# Reading an antibody interface on the acetolactate synthase 2 small subunit

The target is the acetolactate synthase 2 small subunit from Kangiellaceae, a regulatory partner of an enzyme that makes branched-chain amino acids. The binder is an antibody Fv, a heavy-chain and a light-chain variable domain. The site combines strand residues such as I10, K12, G45, I72 and E73 with helix residues such as E43, S59, F62, H63, Y66 and K67. It therefore offers greasy patches, acidic spots and a basic, aromatic helix face.

All structures and outcomes here are computed, not measured: each effect comes from comparing the interface scores that a structure prediction model gives. Whether any of these designs really binds is unknown.

Residues are numbered sequentially along each chain.

Target sequence: MSRTSNIKIIAKNSLGSLERILRLVRHRGFEVSYFEANSYDIEDGLAITMQVTGERQESNLFHQLYKLVDVIEVNLNSHQKVRSCLGND

Starting design, which serves as the first reference: VH: EVQLVESGGGLVQPGKSLKLSCEASGFTIRYNNMHWVRQAPGRGLESVAYIEFIRGEPKYADAVKGRFTVSRDNAKNLLFLQMNILKSEDTAMYYCARLQPAHNYWGQGTMVTVSS VL: DIQMTQSPSSLPASLGDRVTINCQASQDIEKQLNWYQQKPGKAPKLLIYYTQFLNDGVPSRFSGSGSGRDSSFTISSLESEDIGSYYCQQSYYYPPTFGPGTKLEIK

The two are predicted to dock like this:
Amino acid sequence: MSRTSNIKIIAKNSLGSLERILRLVRHRGFEVSYFEANSYDIEDGLAITMQVTGERQESNLFHQLYKLVDVIEVNLNSHQKVRSCLGND
Amino acid sequence: EVQLVESGGGLVQPGKSLKLSCEASGFTIRYNNMHWVRQAPGRGLESVAYIEFIRGEPKYADAVKGRFTVSRDNAKNLLFLQMNILKSEDTAMYYCARLQPAHNYWGQGTMVTVSS
Amino acid sequence: DIQMTQSPSSLPASLGDRVTINCQASQDIEKQLNWYQQKPGKAPKLLIYYTQFLNDGVPSRFSGSGSGRDSSFTISSLESEDIGSYYCQQSYYYPPTFGPGTKLEIK
């Protein structure tokens, strides 16, 4: 069954970080239908939001993303962690 | 090789101050969320403070808010915990930690004892 | 802050037993639940993250499952080296919070 997942990533913005993340997503069999990346100049940080669709469970992608050296956090709804992601479906 | 080494613990009187340090090697503190976690003797683990990679904003547990300050020296790869107005209930082993999955690292801890 | 509970608080068991520890969060934590082992005098060691994934170097006799508020941790066949305290920890809400711990002992 095809599944759509929303993923948020916080990463170090080093050379190749963005490409490495996208390459991983593609090689694990997920199609990217939405992608947004914002850099934080002072912290050399990268905040990524993406929507992916695939027939594999997104938990495998989540697992592999955490193994990337530049990846700091991987969340389904990182900004909503505090308040709304649980109640607002 | 990744290492976290805490220092600065000791015996201190109530109401006094103490500054803990944590030296990281094998990774860069600047690019990571860093945590202070404590464990009172015979008790469980308690988050004390942390500093986020993004924005560098410190956060504190309610029990220490207003008394403790977390900070870092990125050039020296150091994390600090300034502990003011110490109370007997602050007696604990204090750990410096990186709590990210796949890169989860803890120091050996430094003991802080607050007693008369 | 998110409250975490664990049961049992103390668990005597025999070598070879299947043991299970349960953890509950005060709110849905979206499977962002970790399990740590702590031996006396040592720092905690991460065993399982995101409810179910083994950290590198962790034996396959350890496993985790759960969803929503509820998570469980299982050792399929207890070995003497598994003695220690076990803590669940949620990482979905800030600050991360730990369960009160389960002390695993050999009978």
């Amino acid at each position: 069954m095809s599944r759509t997942s929303n993923i948020k990533i916080i990463a170090k913005n080093s050379l190749g970080s963005l490409e490495r993340i996208l390459r991983l997503v593609r090689h694990r069999g997920f199609e990217v239908s939405y992608f947004e990346a914002n850099s934080y100049d002072i912290e050399d940080g990268l905040a990524i939001t993406m929507q992916v669709t695939g027939e594999r469970q997104e938990s495998n992608l989540f697992h592999q993303l955490y193994k990337l050296v530049d990846v700091i956090e991987v969340n389904l709804n990182s900004h909503q962690k505090v308040r709304s992601c649980l109640g607002n479906d | 090789e990744v290492q976290l080494v805490e220092s600065g613990g000791g015996l201190v009187q109530p109401g006094k101050s103490l500054k803990l340090s944590c030296e990281a090697s094998g990774f860069t503190i600047r690019y990571n969320n860093m945590h202070w976690v404590r464990q009172a003797p015979g008790r469980g683990l308690e988050s004390v403070a942390y500093i986020e990679f993004i924005r560098g904003e410190p956060k504190y547990a309610d029990a220490v808010k207003g008394r403790f300050t977390v900070s870092r020296d990125n050039a020296k790869n150091l994390l600090f915990l300034q502990m003011n107005i110490l109370k007997s209930e602050d007696t604990a082993m204090y750990y410096c930690a990186r709590l990210q999955p796949a890169h989860n690292y803890w120091g050996q801890g430094t003991m802080v004892t607050v007693s008369s | 802050d998110i409250q975490m509970t664990q049961s049992p608080s103390s668990l005597p068991a025999s070598l070879g037993d299947r043991v299970t520890i349960n953890c509950q969060a005060s709110q849905d934590i979206e499977k962002q639940l970790n399990w740590y082992q702590q031996k006396p005098g040592k720092a905690p060691k991460l065993l399982i993250y995101y409810t179910q994934f083994l950290n590198d170097g962790v034996p396959s006799r350890f496993s985790g499952s759960g969803s929503g508020r509820d998570s469980s941790f299982t050792i399929s066949s207890l070995e003497s080296e598994d003695i220690g305290s076990y803590y669940c920890q949620q990482s979905y809400y800030y600050p991360p919070t730990f369960g009160p711990g389960t002390k695993l002992e050999i009978k």

In the starting model, heavy-chain F53 and I54 cover the strands, heavy-chain R30 pairs with the target's D44, and light-chain Y49, Y50 and F53 meet the helix around H63. Each mutant below is built on the reference of the moment.

## 1. Heavy-chain F53I, light-chain S91W and Y92F

What happens when heavy-chain F53, in CDR-H2, becomes isoleucine while CDR-L3 takes the replacements S91W and Y92F?

The mutant scores below the reference, which stays in place. In the reference, heavy-chain F53 lies against the target's I10, A11, K12, E43, G45 and I72. Light-chain S91 has no steady contact and Y92 only grazes N77. None of the three new side chains is placed confidently, so the loss can't be assigned to any one of them.

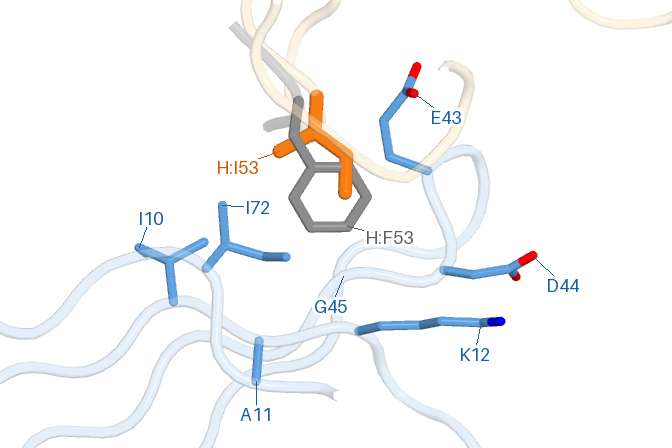
Heavy-chain F53I, with the old side chain in gray, the new one in orange and the target's I10, A11, K12, E43, D44, G45 and I72 in blue, laid onto the earlier design's pose. Each close-up shows one of several predicted models, with close polar atoms joined by dashes; the discussion ignores those that don't recur across predictions.

## 2. Heavy-chain R55A, light-chain Y50F and D56N

Heavy-chain R55 sits in CDR-H2, and light-chain Y50 and D56 sit in CDR-L2. How does a mutant with R55A, Y50F and D56N compare?

It scores level with the reference, which is kept. R55 only grazes the target's Y40 and E43, and A55 does little more. F50 still covers F62 and now also reaches H63 and Y66, while N56 gives up the salt bridge that D56 makes with K67. The pose shifts too, so gains and losses may offset each other, but the replacements can't be separated.

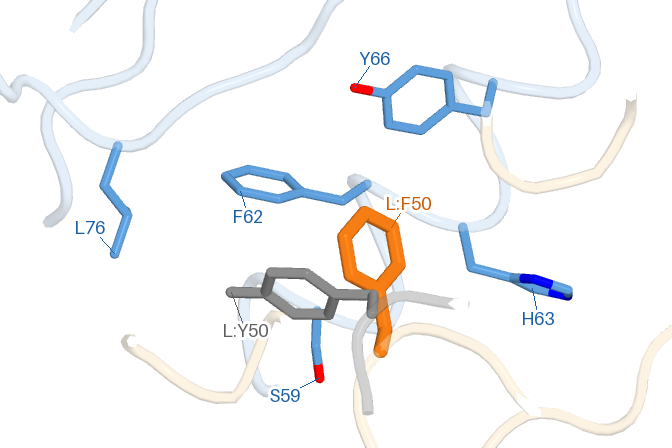
Light-chain Y50F near the target's S59, F62, H63, Y66 and L76.

## 3. Heavy-chain Y31H

Heavy-chain Y31, in CDR-H1, rests against the target's K12 and D44 and hydrogen-bonds to D44. What does histidine do there?

The mutant is predicted to bind more tightly, and it becomes the new reference. H31 keeps the contact with K12 but loses those with D44, and a salt bridge between heavy-chain R72 and the target's E43 disappears as well. Fewer contacts accompany a better score, so the contacts don't explain this gain.

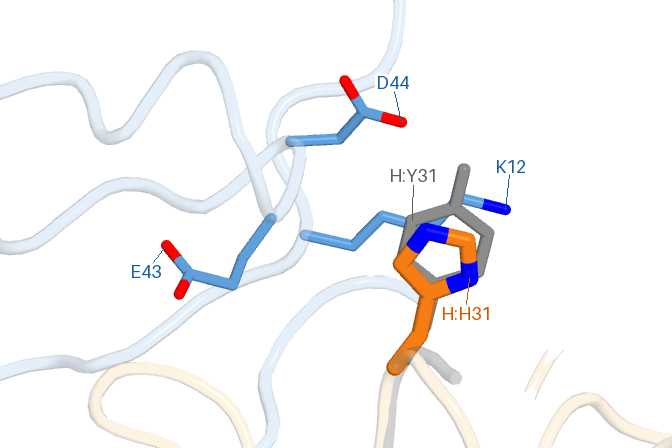
Heavy-chain Y31H near the target's K12, E43 and D44.

## 4. Light-chain F53R

Would arginine serve in place of light-chain F53, a CDR-L2 residue resting on the target's S59 and H63?

This replacement is expected to reduce affinity, and the reference stands. Yet R53 still lies against S59 and H63, adds hydrogen bonds to N60 and H63, and is accompanied by a new hydrogen bond from light-chain Y94 to E73. The listed contacts would suggest the opposite result, a reminder that more hydrogen bonds need not mean a better score.

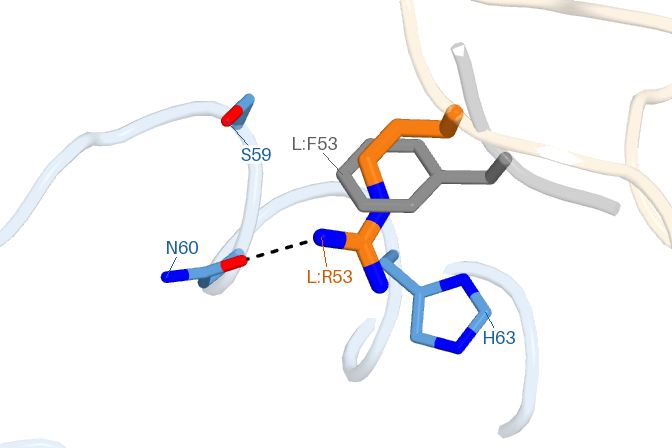
Light-chain F53R near the target's S59, N60 and H63.

## 5. Heavy-chain I54L

Isoleucine and leucine are the same size but branch differently. Does the exchange matter at heavy-chain position 54, in CDR-H2?

The score is essentially unchanged, and the reference keeps isoleucine. Both side chains cover the target's I10, Y40 and G45. The likely reason is that either one supplies a similar greasy surface.

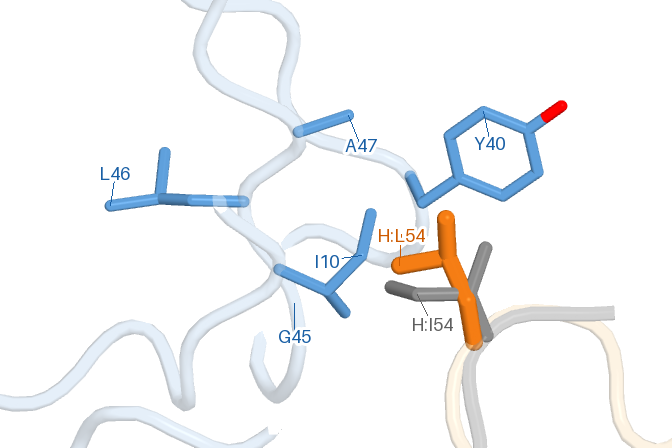
Heavy-chain I54L near the target's I10, Y40, G45, L46 and A47.

## 6. Heavy-chain F53W

Heavy-chain F53 returns, this time alone. Can the larger aromatic tryptophan take its place in CDR-H2?

The mutant scores below the reference and is not carried forward. F53 touches a broad patch made of the target's I10, A11, K12, E43, G45 and I72, whereas W53 is not placed with confidence. Tryptophan's extra bulk may be hard to fit there, though the uncertain placement leaves that as an inference.

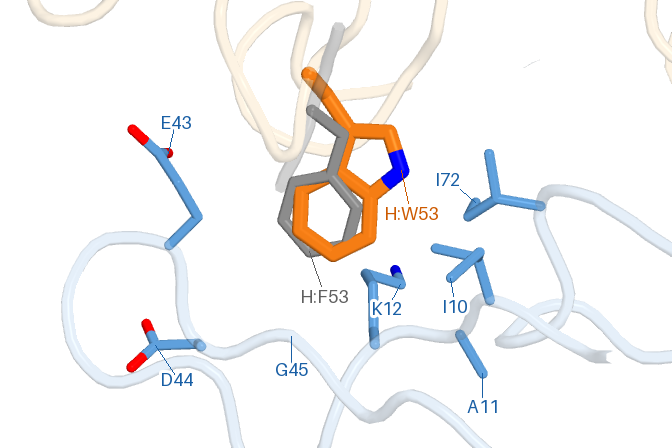
Heavy-chain F53W near the target's I10, A11, K12, E43, D44, G45 and I72.

## 7. Light-chain Y50S

Light-chain Y50, in CDR-L2, leans on the target's S59 and F62. What if it shrinks to serine?

Predicted affinity holds about even, and the reference retains tyrosine. S50 makes only slight contact with Y66. Elsewhere, heavy-chain R30 gains a hydrogen bond to the backbone of E43, heavy-chain Q100 gains one to the backbone of Y66, and light-chain F53 reaches N60. These gains may make up for the lost aromatic surface.

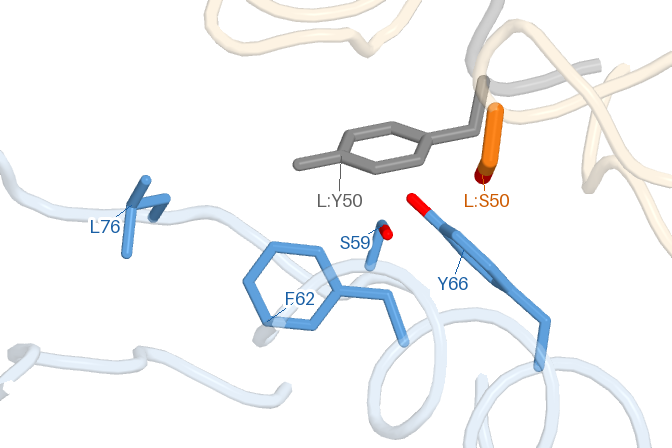
Light-chain Y50S near the target's S59, F62, Y66 and L76.

## 8. Light-chain Y49K

Light-chain Y49 is a framework residue that both hydrogen-bonds to the target's H63 and lies against it. How does lysine fare?

The mutant is predicted to bind much more weakly, and the reference is unchanged. K49 has no confidently modelled position, so neither contact with H63 can be counted on. Lysine has no aromatic ring to set against the histidine, which probably contributes to the large drop.

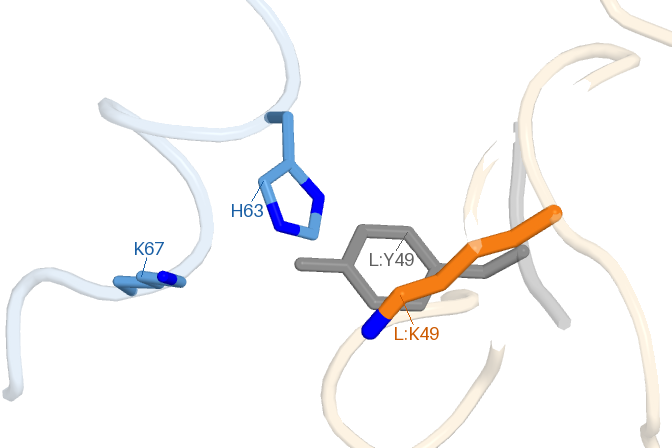
Light-chain Y49K near the target's H63 and K67.

## 9. Heavy-chain N32L

Heavy-chain N32, in CDR-H1, makes only slight contact with the target's I72. Does a greasy leucine improve on it?

No: the mutant scores below the reference, which remains. A greasy side chain beside an isoleucine looks sensible on paper, but the model doesn't settle L32 in a reliable position. With so little contact to lose, the interface itself doesn't explain the drop.

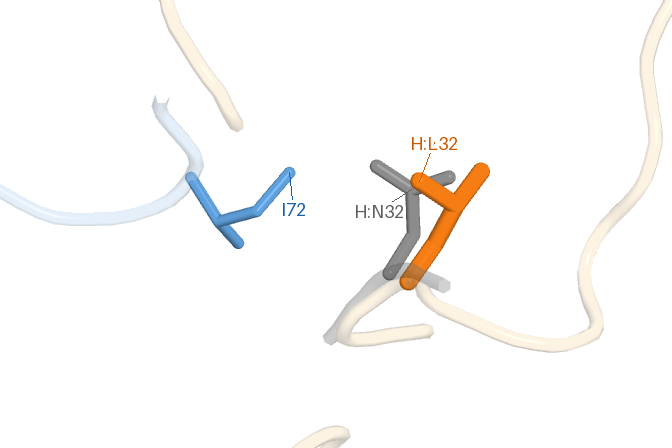
Heavy-chain N32L near the target's I72, laid onto the earlier design's pose.

## 10. Heavy-chain E52V, light-chain Y49A and F53H

One mutant combines E52V in CDR-H2 with two light-chain replacements, Y49A in the framework and F53H in CDR-L2. What is the combined effect?

It scores far below the reference, which is retained. E52 has no steady contact to lose, but Y49 hydrogen-bonds to the target's H63 and lies against it, and F53 rests on S59 and H63. None of the new side chains is confidently placed. Losing aromatic surface around H63 is a plausible cause, though the shares can't be divided.

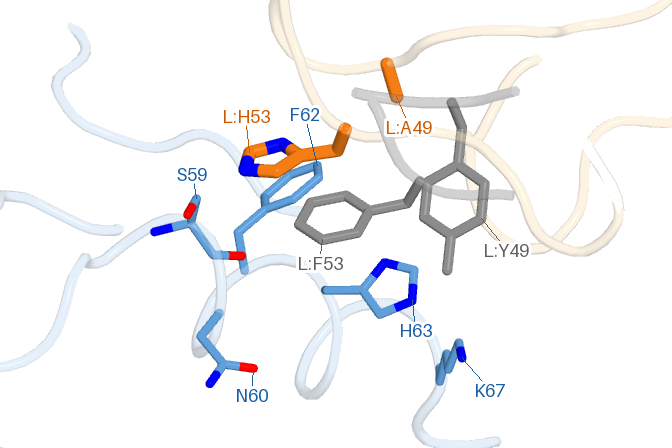
Light-chain F53H and Y49A near the target's S59, N60, F62, H63 and K67.

## 11. Heavy-chain N33D and F53I, light-chain F53I

Here N33D in CDR-H1 joins F53I in CDR-H2 and a second F53I, in the light chain's CDR-L2. Can the interface absorb all three?

Affinity is expected to fall sharply, and the reference holds. Heavy-chain N33 hydrogen-bonds to the target's E73, heavy-chain F53 covers the strand patch, and light-chain F53 rests on S59 and H63. All three replacements lack a confident position. Aspartate would bring a negative charge towards acidic E73, a possible but unisolated part of the loss.

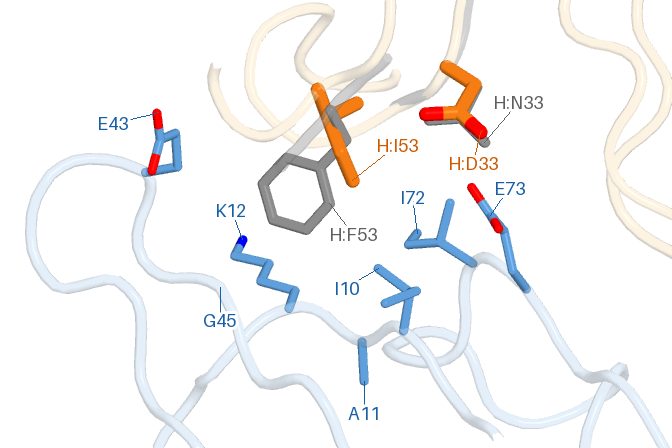
Heavy-chain F53I and N33D near the target's I10, A11, K12, E43, G45, I72 and E73, laid onto the earlier design's pose.

## 12. Light-chain Y92A

Light-chain Y92, in CDR-L3, only grazes the target's N75 and N77. What does trimming it to alanine do?

The mutant and the reference score about the same, so the reference stays. A92 has no steady contact. Heavy-chain R30 gains a hydrogen bond to the backbone of E43, and heavy-chain N33 now lies against E73. The simplest reading is that a side chain contributing little can be removed at little cost.

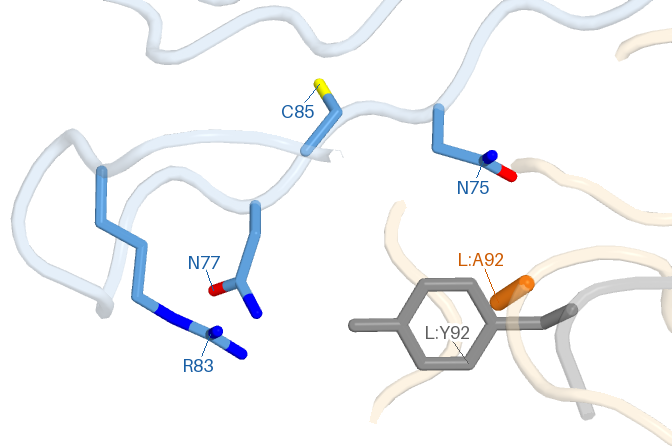
Light-chain Y92A near the target's N75, N77, R83 and C85.

## 13. Light-chain Y94K

Light-chain Y94, also in CDR-L3, lies against the target's C85. What changes when it becomes lysine?

The mutant scores above the reference and replaces it. K94 gives up C85 and forms a salt bridge with E73. Opposite charges attract, so pairing lysine with this acidic residue is the likely source of the gain.

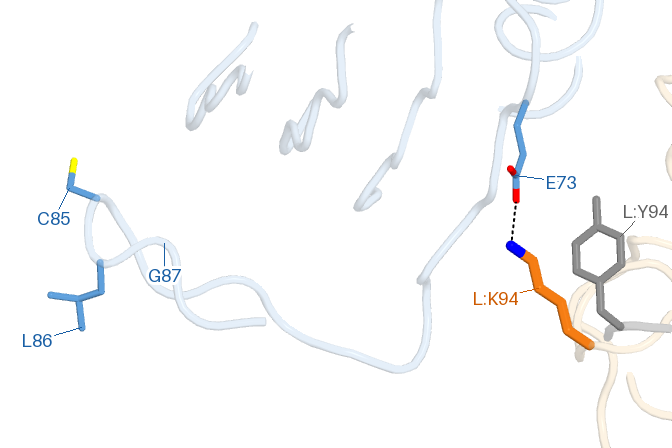
Light-chain Y94K near the target's E73, C85, L86 and G87.

## 14. Heavy-chain R30Y, N32I and Q100Y

Two CDR-H1 replacements, R30Y and N32I, arrive with Q100Y in CDR-H3. Does this greasier set suit the site?

The mutant is predicted to bind far more weakly, leaving the reference as it was. Y30 touches I42 but loses R30's salt bridge with D44. I32 lies against E73. Y100 covers Y66, E73 and V74 but loses Q100's hydrogen bond to the backbone of V71. The pose also shifts, and H31 loses K12. Tyrosine's lack of charge opposite D44 may contribute, but no single replacement can be blamed.

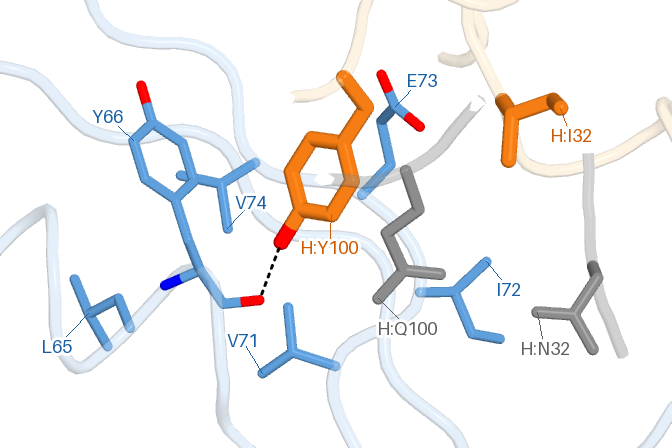
Heavy-chain Q100Y and N32I near the target's L65, Y66, V71, I72, E73 and V74.

## 15. Heavy-chain R55G

Heavy-chain R55, in CDR-H2, grazes the target's Y40 and E43. Is anything lost when glycine removes the side chain altogether?

There is no real change in score, and the reference keeps arginine. G55 has no steady contact, and heavy-chain F53 loses A11. In return, heavy-chain Q100 hydrogen-bonds to the backbone of Y66 and light-chain E30 reaches N77. R55's weak contacts probably matter little.

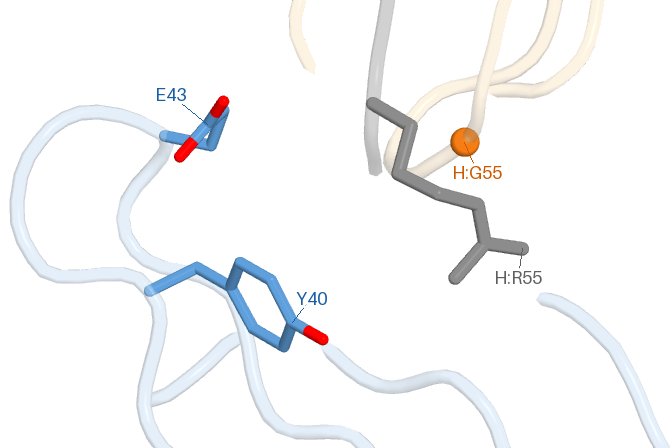
Heavy-chain R55G near the target's Y40 and E43.

## 16. Light-chain E30T, K31Y and P96Y

Three light-chain replacements come together: E30T and K31Y in CDR-L1, and P96Y in CDR-L3. How does the set perform?

It is expected to enhance affinity, and the mutant becomes the reference. E30 only grazes the target's L76 and S78, whereas T30 settles against L76. Y31 makes slight contact with E58 and L76, and Y96 with E73. Y49 also gains Y66, while heavy-chain Q100 loses it. Uncharged threonine may suit greasy L76 better than glutamate, but the credit belongs to the set.

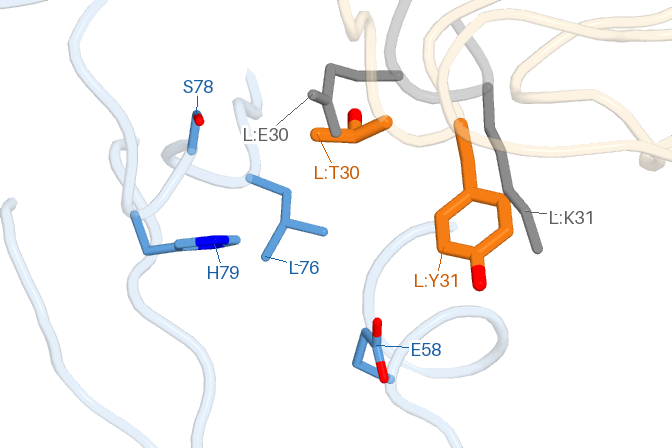
Light-chain E30T and K31Y near the target's E58, L76, S78 and H79.

## The best design

The overall best is this last mutant, which carries heavy-chain Y31H and light-chain Y94K, E30T, K31Y and P96Y. It scores far above the starting design, and its modelled interface is held with moderate confidence.

Final design: VH: EVQLVESGGGLVQPGKSLKLSCEASGFTIRHNNMHWVRQAPGRGLESVAYIEFIRGEPKYADAVKGRFTVSRDNAKNLLFLQMNILKSEDTAMYYCARLQPAHNYWGQGTMVTVSS VL: DIQMTQSPSSLPASLGDRVTINCQASQDITYQLNWYQQKPGKAPKLLIYYTQFLNDGVPSRFSGSGSGRDSSFTISSLESEDIGSYYCQQSYYKPYTFGPGTKLEIK

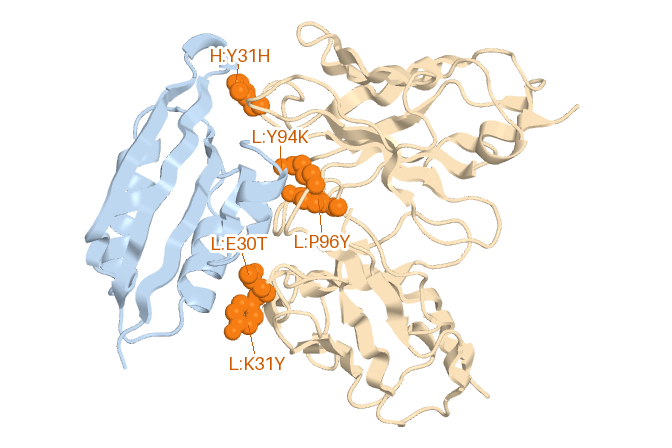
The whole final complex, with the target in pale blue, the binder in pale orange and the side chains that differ from the start as orange spheres.

## What this target wants from a binder

The predictions favor an aromatic, greasy core with well-placed charges around it. On the strands, heavy-chain position 53 favors phenylalanine: tryptophan alone scores lower, and isoleucine appears only in losing combinations. Its neighbor at 54 favors a greasy side chain, and isoleucine and leucine score equally well.

On the helix, light-chain Y49 is the clearest position to protect. Lysine there is predicted to be very costly, and alanine appears in a combination that also falls far. Light-chain F53 is best kept too, since arginine scores lower even with added hydrogen bonds; histidine and isoleucine are tested only in losing groups.

The target's acidic residues appear to reward basic partners. Light-chain K94 opposite E73 is the best-supported case, and heavy-chain R30 opposite D44 fits the same idea, though its loss is tested only in company. Negative charge near E73 is best avoided, with the caution that N33D is never tested alone. Heavy-chain position 31 favors histidine over tyrosine for reasons the contacts don't show, while position 32 scores poorly with leucine.

Other positions look forgiving. Heavy-chain R55 and light-chain Y50 and Y92 can each be cut down with little predicted change, which leaves them free for other needs. The light-chain trio T30, Y31 and Y96 is favored as a set, and which member matters most remains open.